Student: I have two sequences, a target and a nanobody that serves as the starting design. What is the target?
Target, NusG: MAKNWYAITTYSGYETQVKAALEERIKSEKMEDFFGQILIPREKEDESEKGKKKGSRKSFFPGYLFIEMELTEKTWHLVRHTPRVTNFVGGQNPTPVPEKQISSILNQMEEGGFKPKPKVVFEEGDCVRVIEGPFANFTGTVEEVKAERQKLKVLVSIFGRATPVELDYNQVEKTG
Starting nanobody: EVQLVESGGGLVQAGGSLRLSCVASGITSSFEFLAWYRQPPGNERDWVATIYGDGPTYADSVKGRFTVSRDNAKNTLYLQMNSLEPEDTATYYCWDLFEDIWGQGTLVTVSS

Backbone model:
Amino acid sequence: MAKNWYAITTYSGYETQVKAALEERIKSEKMEDFFGQILIPREKEDESEKGKKKGSRKSFFPGYLFIEMELTEKTWHLVRHTPRVTNFVGGQNPTPVPEKQISSILNQMEEGGFKPKPKVVFEEGDCVRVIEGPFANFTGTVEEVKAERQKLKVLVSIFGRATPVELDYNQVEKTG
Amino acid sequence: EVQLVESGGGLVQAGGSLRLSCVASGITSSFEFLAWYRQPPGNERDWVATIYGDGPTYADSVKGRFTVSRDNAKNTLYLQMNSLEPEDTATYYCWDLFEDIWGQGTLVTVSS
Repeated sequence: MAKNWYAITTYSGYETQVKAALEERIKSEKMEDFFGQILIPREKEDESEKGKKKGSRKSFFPGYLFIEMELTEKTWHLVRHTPRVTNFVGGQNPTPVPEKQISSILNQMEEGGFKPKPKVVFEEGDCVRVIEGPFANFTGTVEEVKAERQKLKVLVSIFGRATPVELDYNQVEKTG
Repeated sequence: EVQLVESGGGLVQAGGSLRLSCVASGITSSFEFLAWYRQPPGNERDWVATIYGDGPTYADSVKGRFTVSRDNAKNTLYLQMNSLEPEDTATYYCWDLFEDIWGQGTLVTVSS
């Protein structure tokens, strides 16, 4: 009932070590009842792609952790004095992180995070490139938009011939 | 409907300073989780700095030289860049975490 989410800053790159240290200290000081989850806002990695991963790690909140905790002088002190913790956001008077913001972070962690979630608006006449399927890398022009089903009828140019193909929004990208 | 527009980029000599701005319009959710990223020519987008509340974080390569700040009354995120080096040449983008949107970018070129 009294637990809320709080943000802390850490040394960038040490988020995992700080989480482990926090969990250790919570256990050793027998404060488990005052703490919940500790989140590192980091894109989920595909562990099967060792060697394919470029150094492009999309940690979308480097240097932050989010902690579900009851805020008291003792719990504040435990967290603040964990190695490589810089401070709470808000210092001695941290403001709880709204649940909507936590939910958004969790969703991005699960869904691969960095993918744009813009209002995807296609219009007739837009130029697109197919990025998935048997017509990948061919270009075309949007002939019809079926917005309720998120589908497009695209005239795909194949060796100079226009071929109508029905594609999903996620199978194409706009070209400019 | 939320849009981010970066400005303040340009050509500057090494050792110089620039101040970038990112103005948010059409605010519908949150202006609290904003970040600066940069994309050097021919390279991938790199994280520069993030600010949540009054708690900024910085990449090691810019720590001590760059300062991120926010003016909530103007819905504007700032990046003060000092002691610029040629390696800082990049297109700088701001990013809103909760809306998952990017601005169009502003080019910074640092000449030697």

Tutor: It is NusG from bacteria, a transcription factor that associates with RNA polymerase. Residues in both chains are numbered sequentially as shown. Everything we discuss, shapes and binding effects alike, is calculated; none of it has been tested in a laboratory.

Student: Which part of NusG matters here?

Tutor: A face built from several pieces: strands with Ala7, Thr9, Tyr64 and Phe66, a loop with Phe60, Phe61 and Pro62, and a helix with Gln101, Ser104, Ile105, Gln108 and Glu111. It mixes aromatic surface with polar groups and charges, including Lys115 and Lys117. The starting nanobody has no reliably predicted placement on it, so early explanations must stay modest.

Student: The first step is Tyr52Thr, in the binder's CDR2. What happens when that aromatic ring becomes a small polar side chain?

Tutor: Predicted affinity falls, so the starting design remains the best design so far. Threonine gives up the ring and most of the size. Neither version is placed reliably, though, so no contact can be blamed.

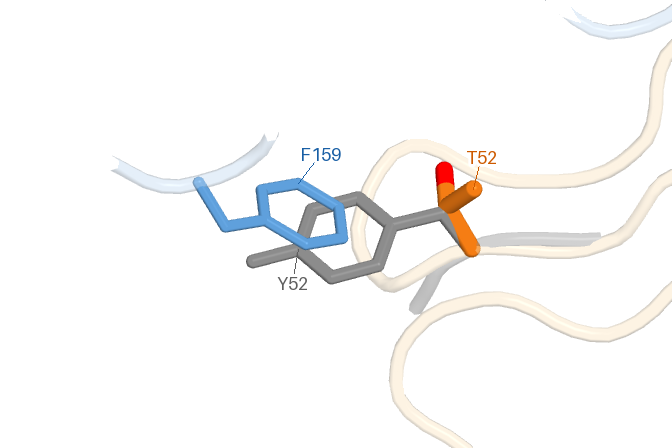
Close-up of Tyr52Thr, with the old side chain gray, the new one orange and the target's Phe159 blue. Here and below, any dashes link polar atoms that lie close in one sampled model; a bond that most other predictions lack is treated as absent in the text.

Student: Next comes Gly55Lys, also in CDR2. It adds a long, positively charged side chain where there was none.

Tutor: It is disfavored by the calculation, and the starting design stays in place. Lysine brings both bulk and charge, but without a dependable position before or after, we can't tell which matters.

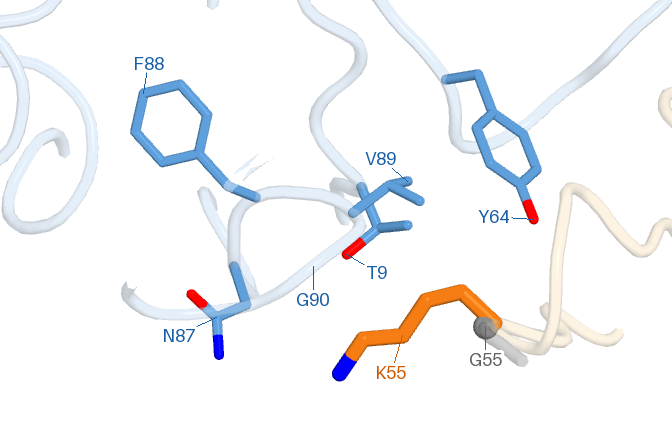
Close-up of Gly55Lys, with target residues including Thr9, Tyr64, Phe88 and Val89.

Student: Then Leu97Glu, in CDR3: a greasy side chain exchanged for an acidic one.

Tutor: This binder is predicted to bind more weakly, and the replacement is dropped. Glutamate can't offer leucine's nonpolar surface. Whether that causes the fall remains open, because the contacts are undefined on both sides of the comparison.

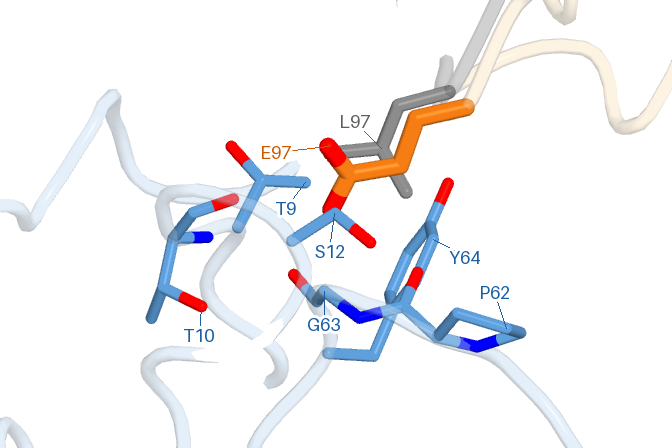
Close-up of Leu97Glu, with target residues including Ser12, Pro62, Gly63 and Tyr64.

Student: What about Tyr58Pro, near the end of CDR2? Proline loses the ring and the hydroxyl, and it restricts the backbone.

Tutor: The predicted effect is negative, so Tyr58 is kept. No trustworthy contact exists for either residue, and the result goes unexplained.

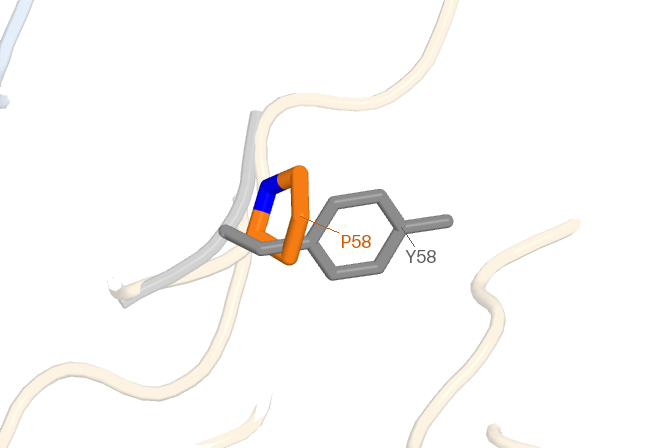
Close-up of Tyr58Pro, where no target residue is close enough to be drawn.

Student: The following step makes two replacements together: Tyr52Trp in CDR2 and Asp100Ser in CDR3. One enlarges an aromatic side chain; the other removes a negative charge.

Tutor: The pair is computed to be unfavorable, and neither change is carried forward. They arrive together, so the loss can't be assigned to one of them, and the uncertain placement offers no further clue.

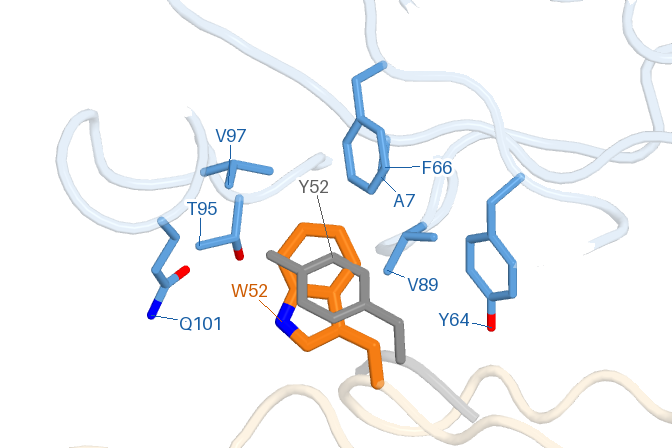
Close-up of Tyr52Trp, with target residues including Ala7, Tyr64, Phe66 and Gln101.

Student: Now Phe33Pro, in CDR1. It trades a large aromatic ring for a small, rigid one.

Tutor: Predicted affinity rises, and the Pro33 binder becomes the best design so far. Phe33 had no dependable contact; Pro33 now rests against the target's Phe61. A compact nonpolar residue may suit that spot, but with no earlier placement to compare, this is only a tentative inference.

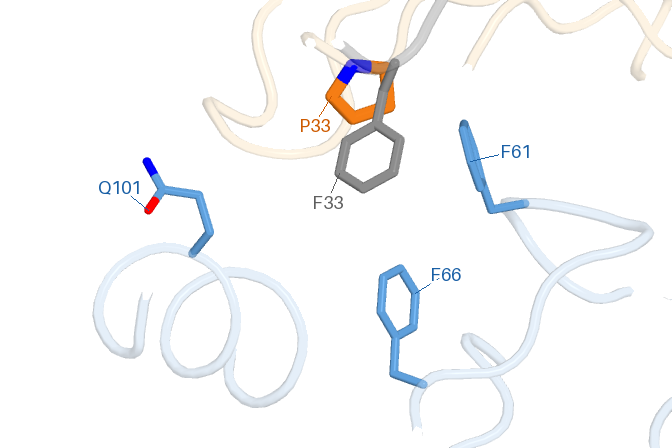
Close-up of Phe33Pro, with target residues Phe61, Phe66 and Gln101.

Student: Keeping Pro33, the next step is Phe98Val in CDR3. Valine is still nonpolar, but much smaller.

Tutor: It is predicted to bind more weakly, so Phe98 stays. Phe98 lies against the target's Val97, Gln101 and Ile105, while its backbone hydrogen-bonds to Ser104. Val98 keeps the backbone bond and the Gln101 contact but loses Val97 and Ile105. The smaller side chain probably covers too little nonpolar surface. The whole binder also shifts, and new contacts from Phe31, Tyr52 and Thr57 don't make up the difference.

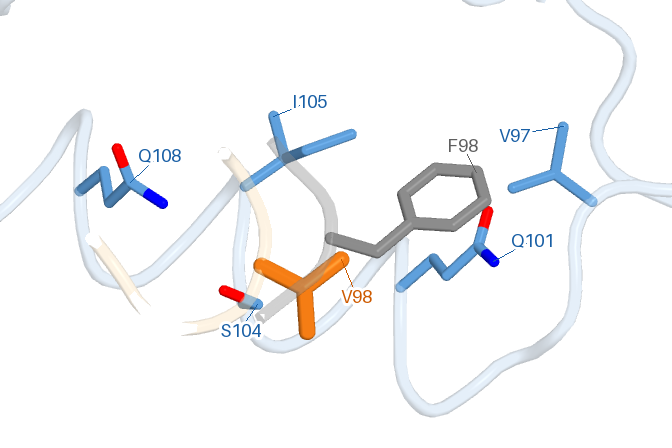
Close-up of Phe98Val, with target residues including Val97, Gln101, Ser104 and Ile105.

Student: At the same position, Phe98His keeps a ring but makes it smaller and more polar. Does that do any better?

Tutor: No, predicted affinity falls sharply, and Phe98 is retained. The contacts with Val97, Gln101, Ile105 and Ser104 no longer have a reliable counterpart, because the placement itself becomes uncertain. A likely reason is that histidine's polar ring is a poor match for this partly greasy patch.

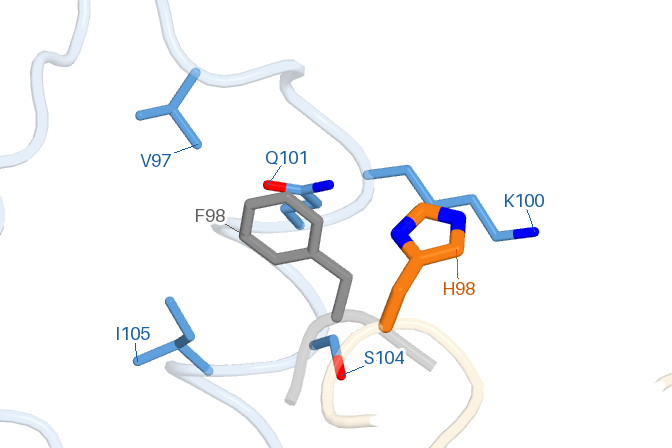
Close-up of Phe98His, with target residues including Val97, Gln101, Ser104 and Ile105.

Student: Another pair follows: Gly55Ser in CDR2 and Asp100Arg in CDR3. The second reverses a charge.

Tutor: Together they are strongly favored by the calculation, and both enter the best design so far. Gly55 has only a marginal contact with Tyr64; Ser55 makes a backbone hydrogen bond to Tyr64 and touches Val89. Asp100 touches Gln108, whereas Arg100 reaches Gln108 and Lys117 and forms a salt bridge with Glu111. Opposite charges plausibly help there, but the pair can't show how much each replacement contributes. The binder also shifts, gaining some contacts and losing others.

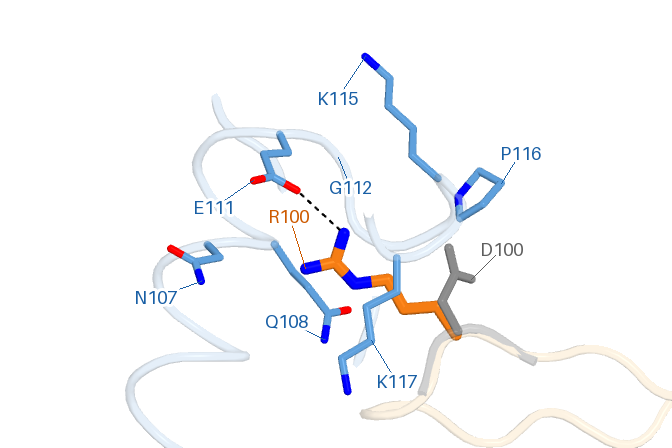
Close-up of Asp100Arg, with target residues including Gln108, Glu111, Lys115 and Lys117.

Student: With Ser55 and Arg100 in place, the next step combines Phe31His in CDR1 with Tyr52Val in CDR2. Both remove a large aromatic side chain.

Tutor: The combination has a large negative predicted effect and is rejected. Phe31 touches Thr95 and Pro98 and has a backbone hydrogen bond to Gln101; His31 keeps only a faint contact with Gln101. Tyr52 touches Ala7, Phe61, Tyr64 and Phe66 and hydrogen-bonds to Tyr64 and Gln101, while Val52 retains just Phe61 and Tyr64. Lost aromatic surface probably contributes, but the blame can't be divided.

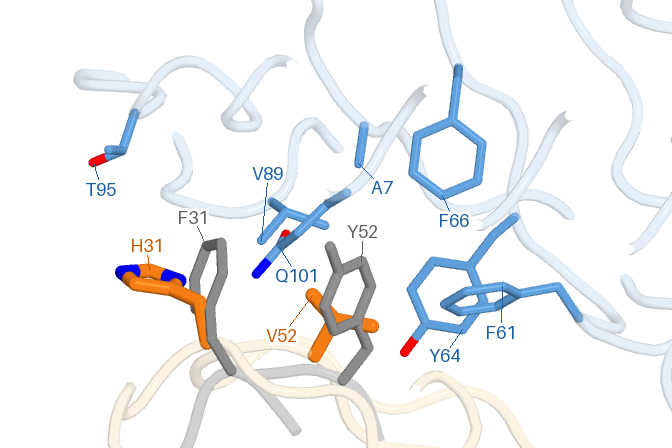
Close-up of Tyr52Val and Phe31His, with target residues including Ala7, Tyr64, Phe66 and Gln101.

Student: Arg100Asn tests CDR3 by itself. Asparagine is polar but shorter, and uncharged.

Tutor: It is computed to be highly unfavorable, so Arg100 remains. Arginine's salt bridge with Glu111 and its contacts with Gln108 and Lys117 give way to weak touches on Gln108, Phe114 and Lys115. Losing the positive charge near Glu111 is a reasonable explanation. The binder shifts as well, and its Glu99 loses a salt bridge with Lys117.

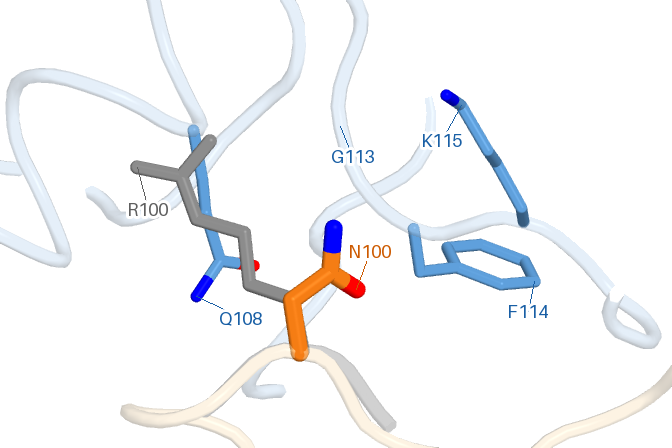
Close-up of Arg100Asn, with target residues Gln108, Gly113, Phe114 and Lys115.

Student: What if Tyr52Arg and Arg100Tyr are made together? That puts a charge in CDR2 and an aromatic ring in CDR3.

Tutor: Predicted affinity drops steeply, and neither replacement is kept. The defined contacts of Tyr52, and Arg100's salt bridge with Glu111, disappear along with any confident placement. Arg100Asn already shows that losing Arg100 alone is costly in the predictions; what Tyr52Arg adds stays unknown.

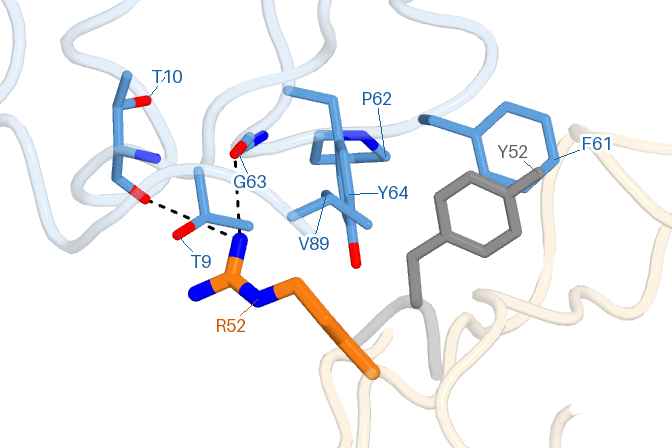
Close-up of Tyr52Arg, with target residues including Phe61, Pro62, Tyr64 and Val89.

Student: Thr50Met comes next, at the start of CDR2. It swaps a small polar side chain for a longer, nonpolar one.

Tutor: It is favored by the calculation, and Met50 joins the best design so far. Thr50 touches Phe61 and Tyr64; Met50 keeps both and adds Pro62. The extra nonpolar reach probably suits this surface. Elsewhere, Asp54 gains a hydrogen bond to the backbone of Gly90, while Trp102 loses its contact with Phe114.

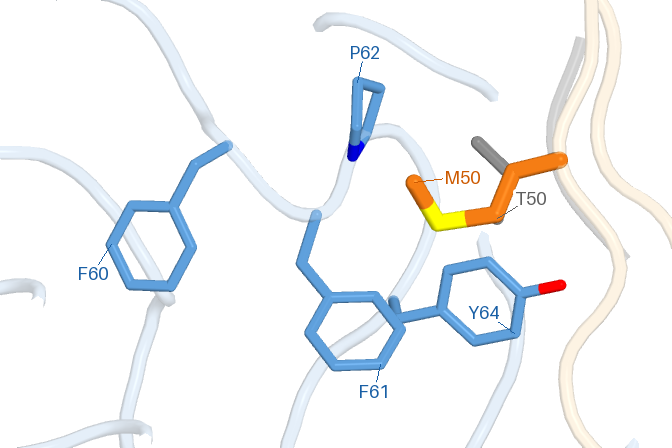
Close-up of Thr50Met, with target residues Phe60, Phe61, Pro62 and Tyr64.

Student: On that background, Tyr52His is tried alone. The new side chain still has a ring, but a smaller one without the hydroxyl.

Tutor: This version is predicted to bind much more weakly, and Tyr52 stays. His52 keeps Phe61, Tyr64, Phe66 and the backbone hydrogen bond to Tyr64, but loses Ala7, Val89 and the hydrogen bond to Gln101. The smaller ring seems unable to replace all that tyrosine does. Phe31 and Asp54 also each lose a hydrogen bond, though Phe31 gains contacts with Val97 and Pro98.

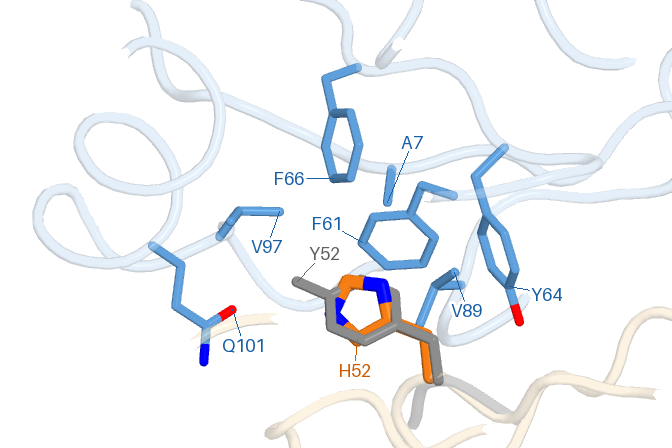
Close-up of Tyr52His, with target residues including Ala7, Phe61, Val89 and Gln101.

Student: Leu97Phe, in CDR3, stays nonpolar but adds a bulky ring. Is more greasy surface useful here?

Tutor: Not according to the prediction: the effect is strongly negative, and Leu97 is kept. Phe97 still touches Phe60 and Phe61 and adds Ile105 and Gln108, but the backbone hydrogen bond to Gln108 is gone. Phenylalanine may be too large here, though the contacts alone don't settle why the fall is so big.

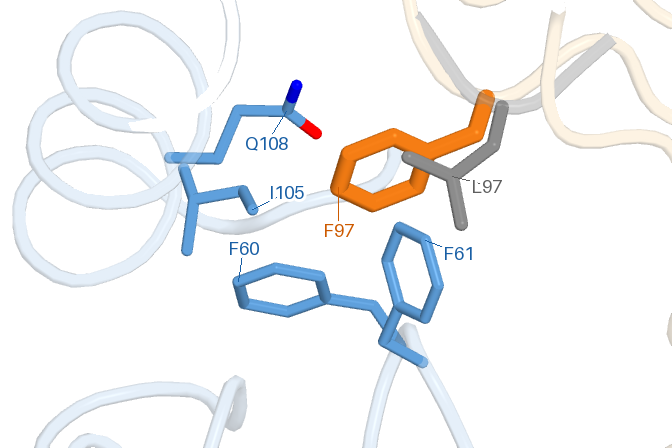
Close-up of Leu97Phe, with target residues Phe60, Phe61, Ile105 and Gln108.

Student: Phe31Trp, in CDR1, exchanges one large aromatic side chain for another.

Tutor: Predicted affinity hardly moves, so the best design so far keeps Phe31. Its backbone hydrogen bond to Gln101 is replaced by Trp31's contacts with Val89 and Thr95. The loss and gain may roughly cancel.

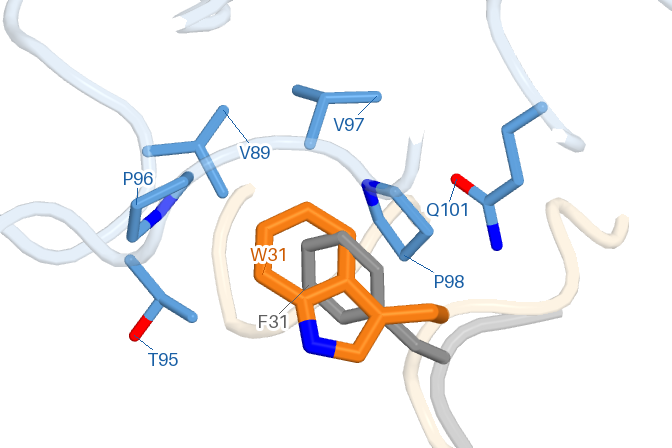
Close-up of Phe31Trp, with target residues including Val89, Thr95, Val97 and Gln101.

Student: Asp54Gly, in CDR2, removes a charged side chain altogether. What does that do?

Tutor: The calculation finds essentially no change, and Asp54 is retained. Its side-chain hydrogen bond to the backbone of Gly90 vanishes, and Gly54 has no stable contact in its place. That bond appears to add little.

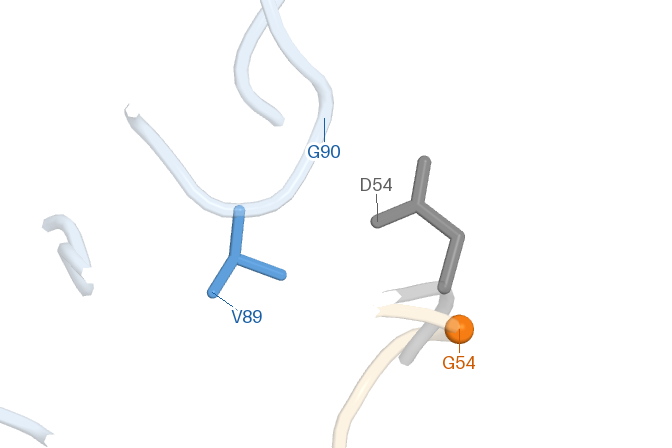
Close-up of Asp54Gly, with target residues Val89 and Gly90.

Student: And Met50Thr with Asp54Ser, both in CDR2? One shortens a nonpolar side chain; the other removes a charge but stays polar.

Tutor: The pair is disfavored by the calculation, and the best design so far is unchanged. Thr50 loses Pro62 while keeping Phe61 and Tyr64, and Ser54 lacks the bond to Gly90. Since Thr50Met is favorable alone and Asp54Gly is neutral, losing Met50 is the likelier cause, although Asp54Ser is never isolated.

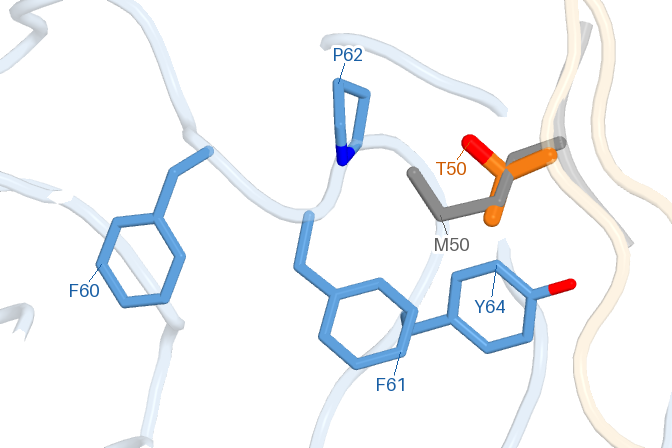
Close-up of Met50Thr, with target residues Phe60, Phe61, Pro62 and Tyr64.

Student: So which binder comes out on top?

Tutor: The one carrying Phe33Pro, Thr50Met, Gly55Ser and Asp100Arg. Its predicted affinity is far higher than the starting design's, and its modelled placement is confident.
Best design overall: EVQLVESGGGLVQAGGSLRLSCVASGITSSFEPLAWYRQPPGNERDWVAMIYGDSPTYADSVKGRFTVSRDNAKNTLYLQMNSLEPEDTATYYCWDLFERIWGQGTLVTVSS

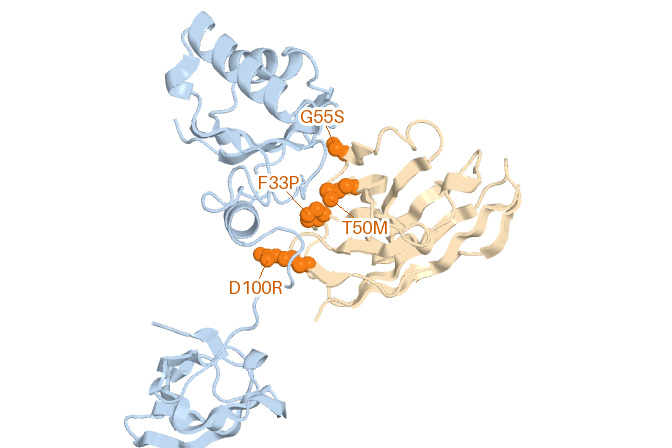
The whole final complex, with the target pale blue, the binder pale orange and the side chains that differ from the start shown as orange spheres.

Student: What does this target want from a binder, then?

Tutor: The predictions favor aromatic and nonpolar side chains on the greasy surface, plus a positive charge near Glu111. Tyr52 is central: it spans Ala7, Phe61, Tyr64, Phe66 and Val89 and hydrogen-bonds to Gln101. No replacement there is favorable, though only threonine and histidine are tried alone. Position 98 calls for a large nonpolar ring against Phe61, Gln101 and Ile105, since valine and histidine both do worse. Position 97 suits leucine, not acidic glutamate or bulkier phenylalanine.

Student: And the positions that change?

Tutor: Met50 offers nonpolar reach across Phe61, Pro62 and Tyr64, and Pro33 sits compactly against Phe61. Arg100 should keep its positive charge for Glu111; asparagine alone is costly. Ser55 is less certain, because it arrives with Arg100, but lysine is unfavorable there. Position 31 tolerates phenylalanine or tryptophan, and Asp54 seems dispensable, at least when glycine replaces it. The main things to avoid are shrinking Tyr52 or Phe98, and giving up the charge at Arg100.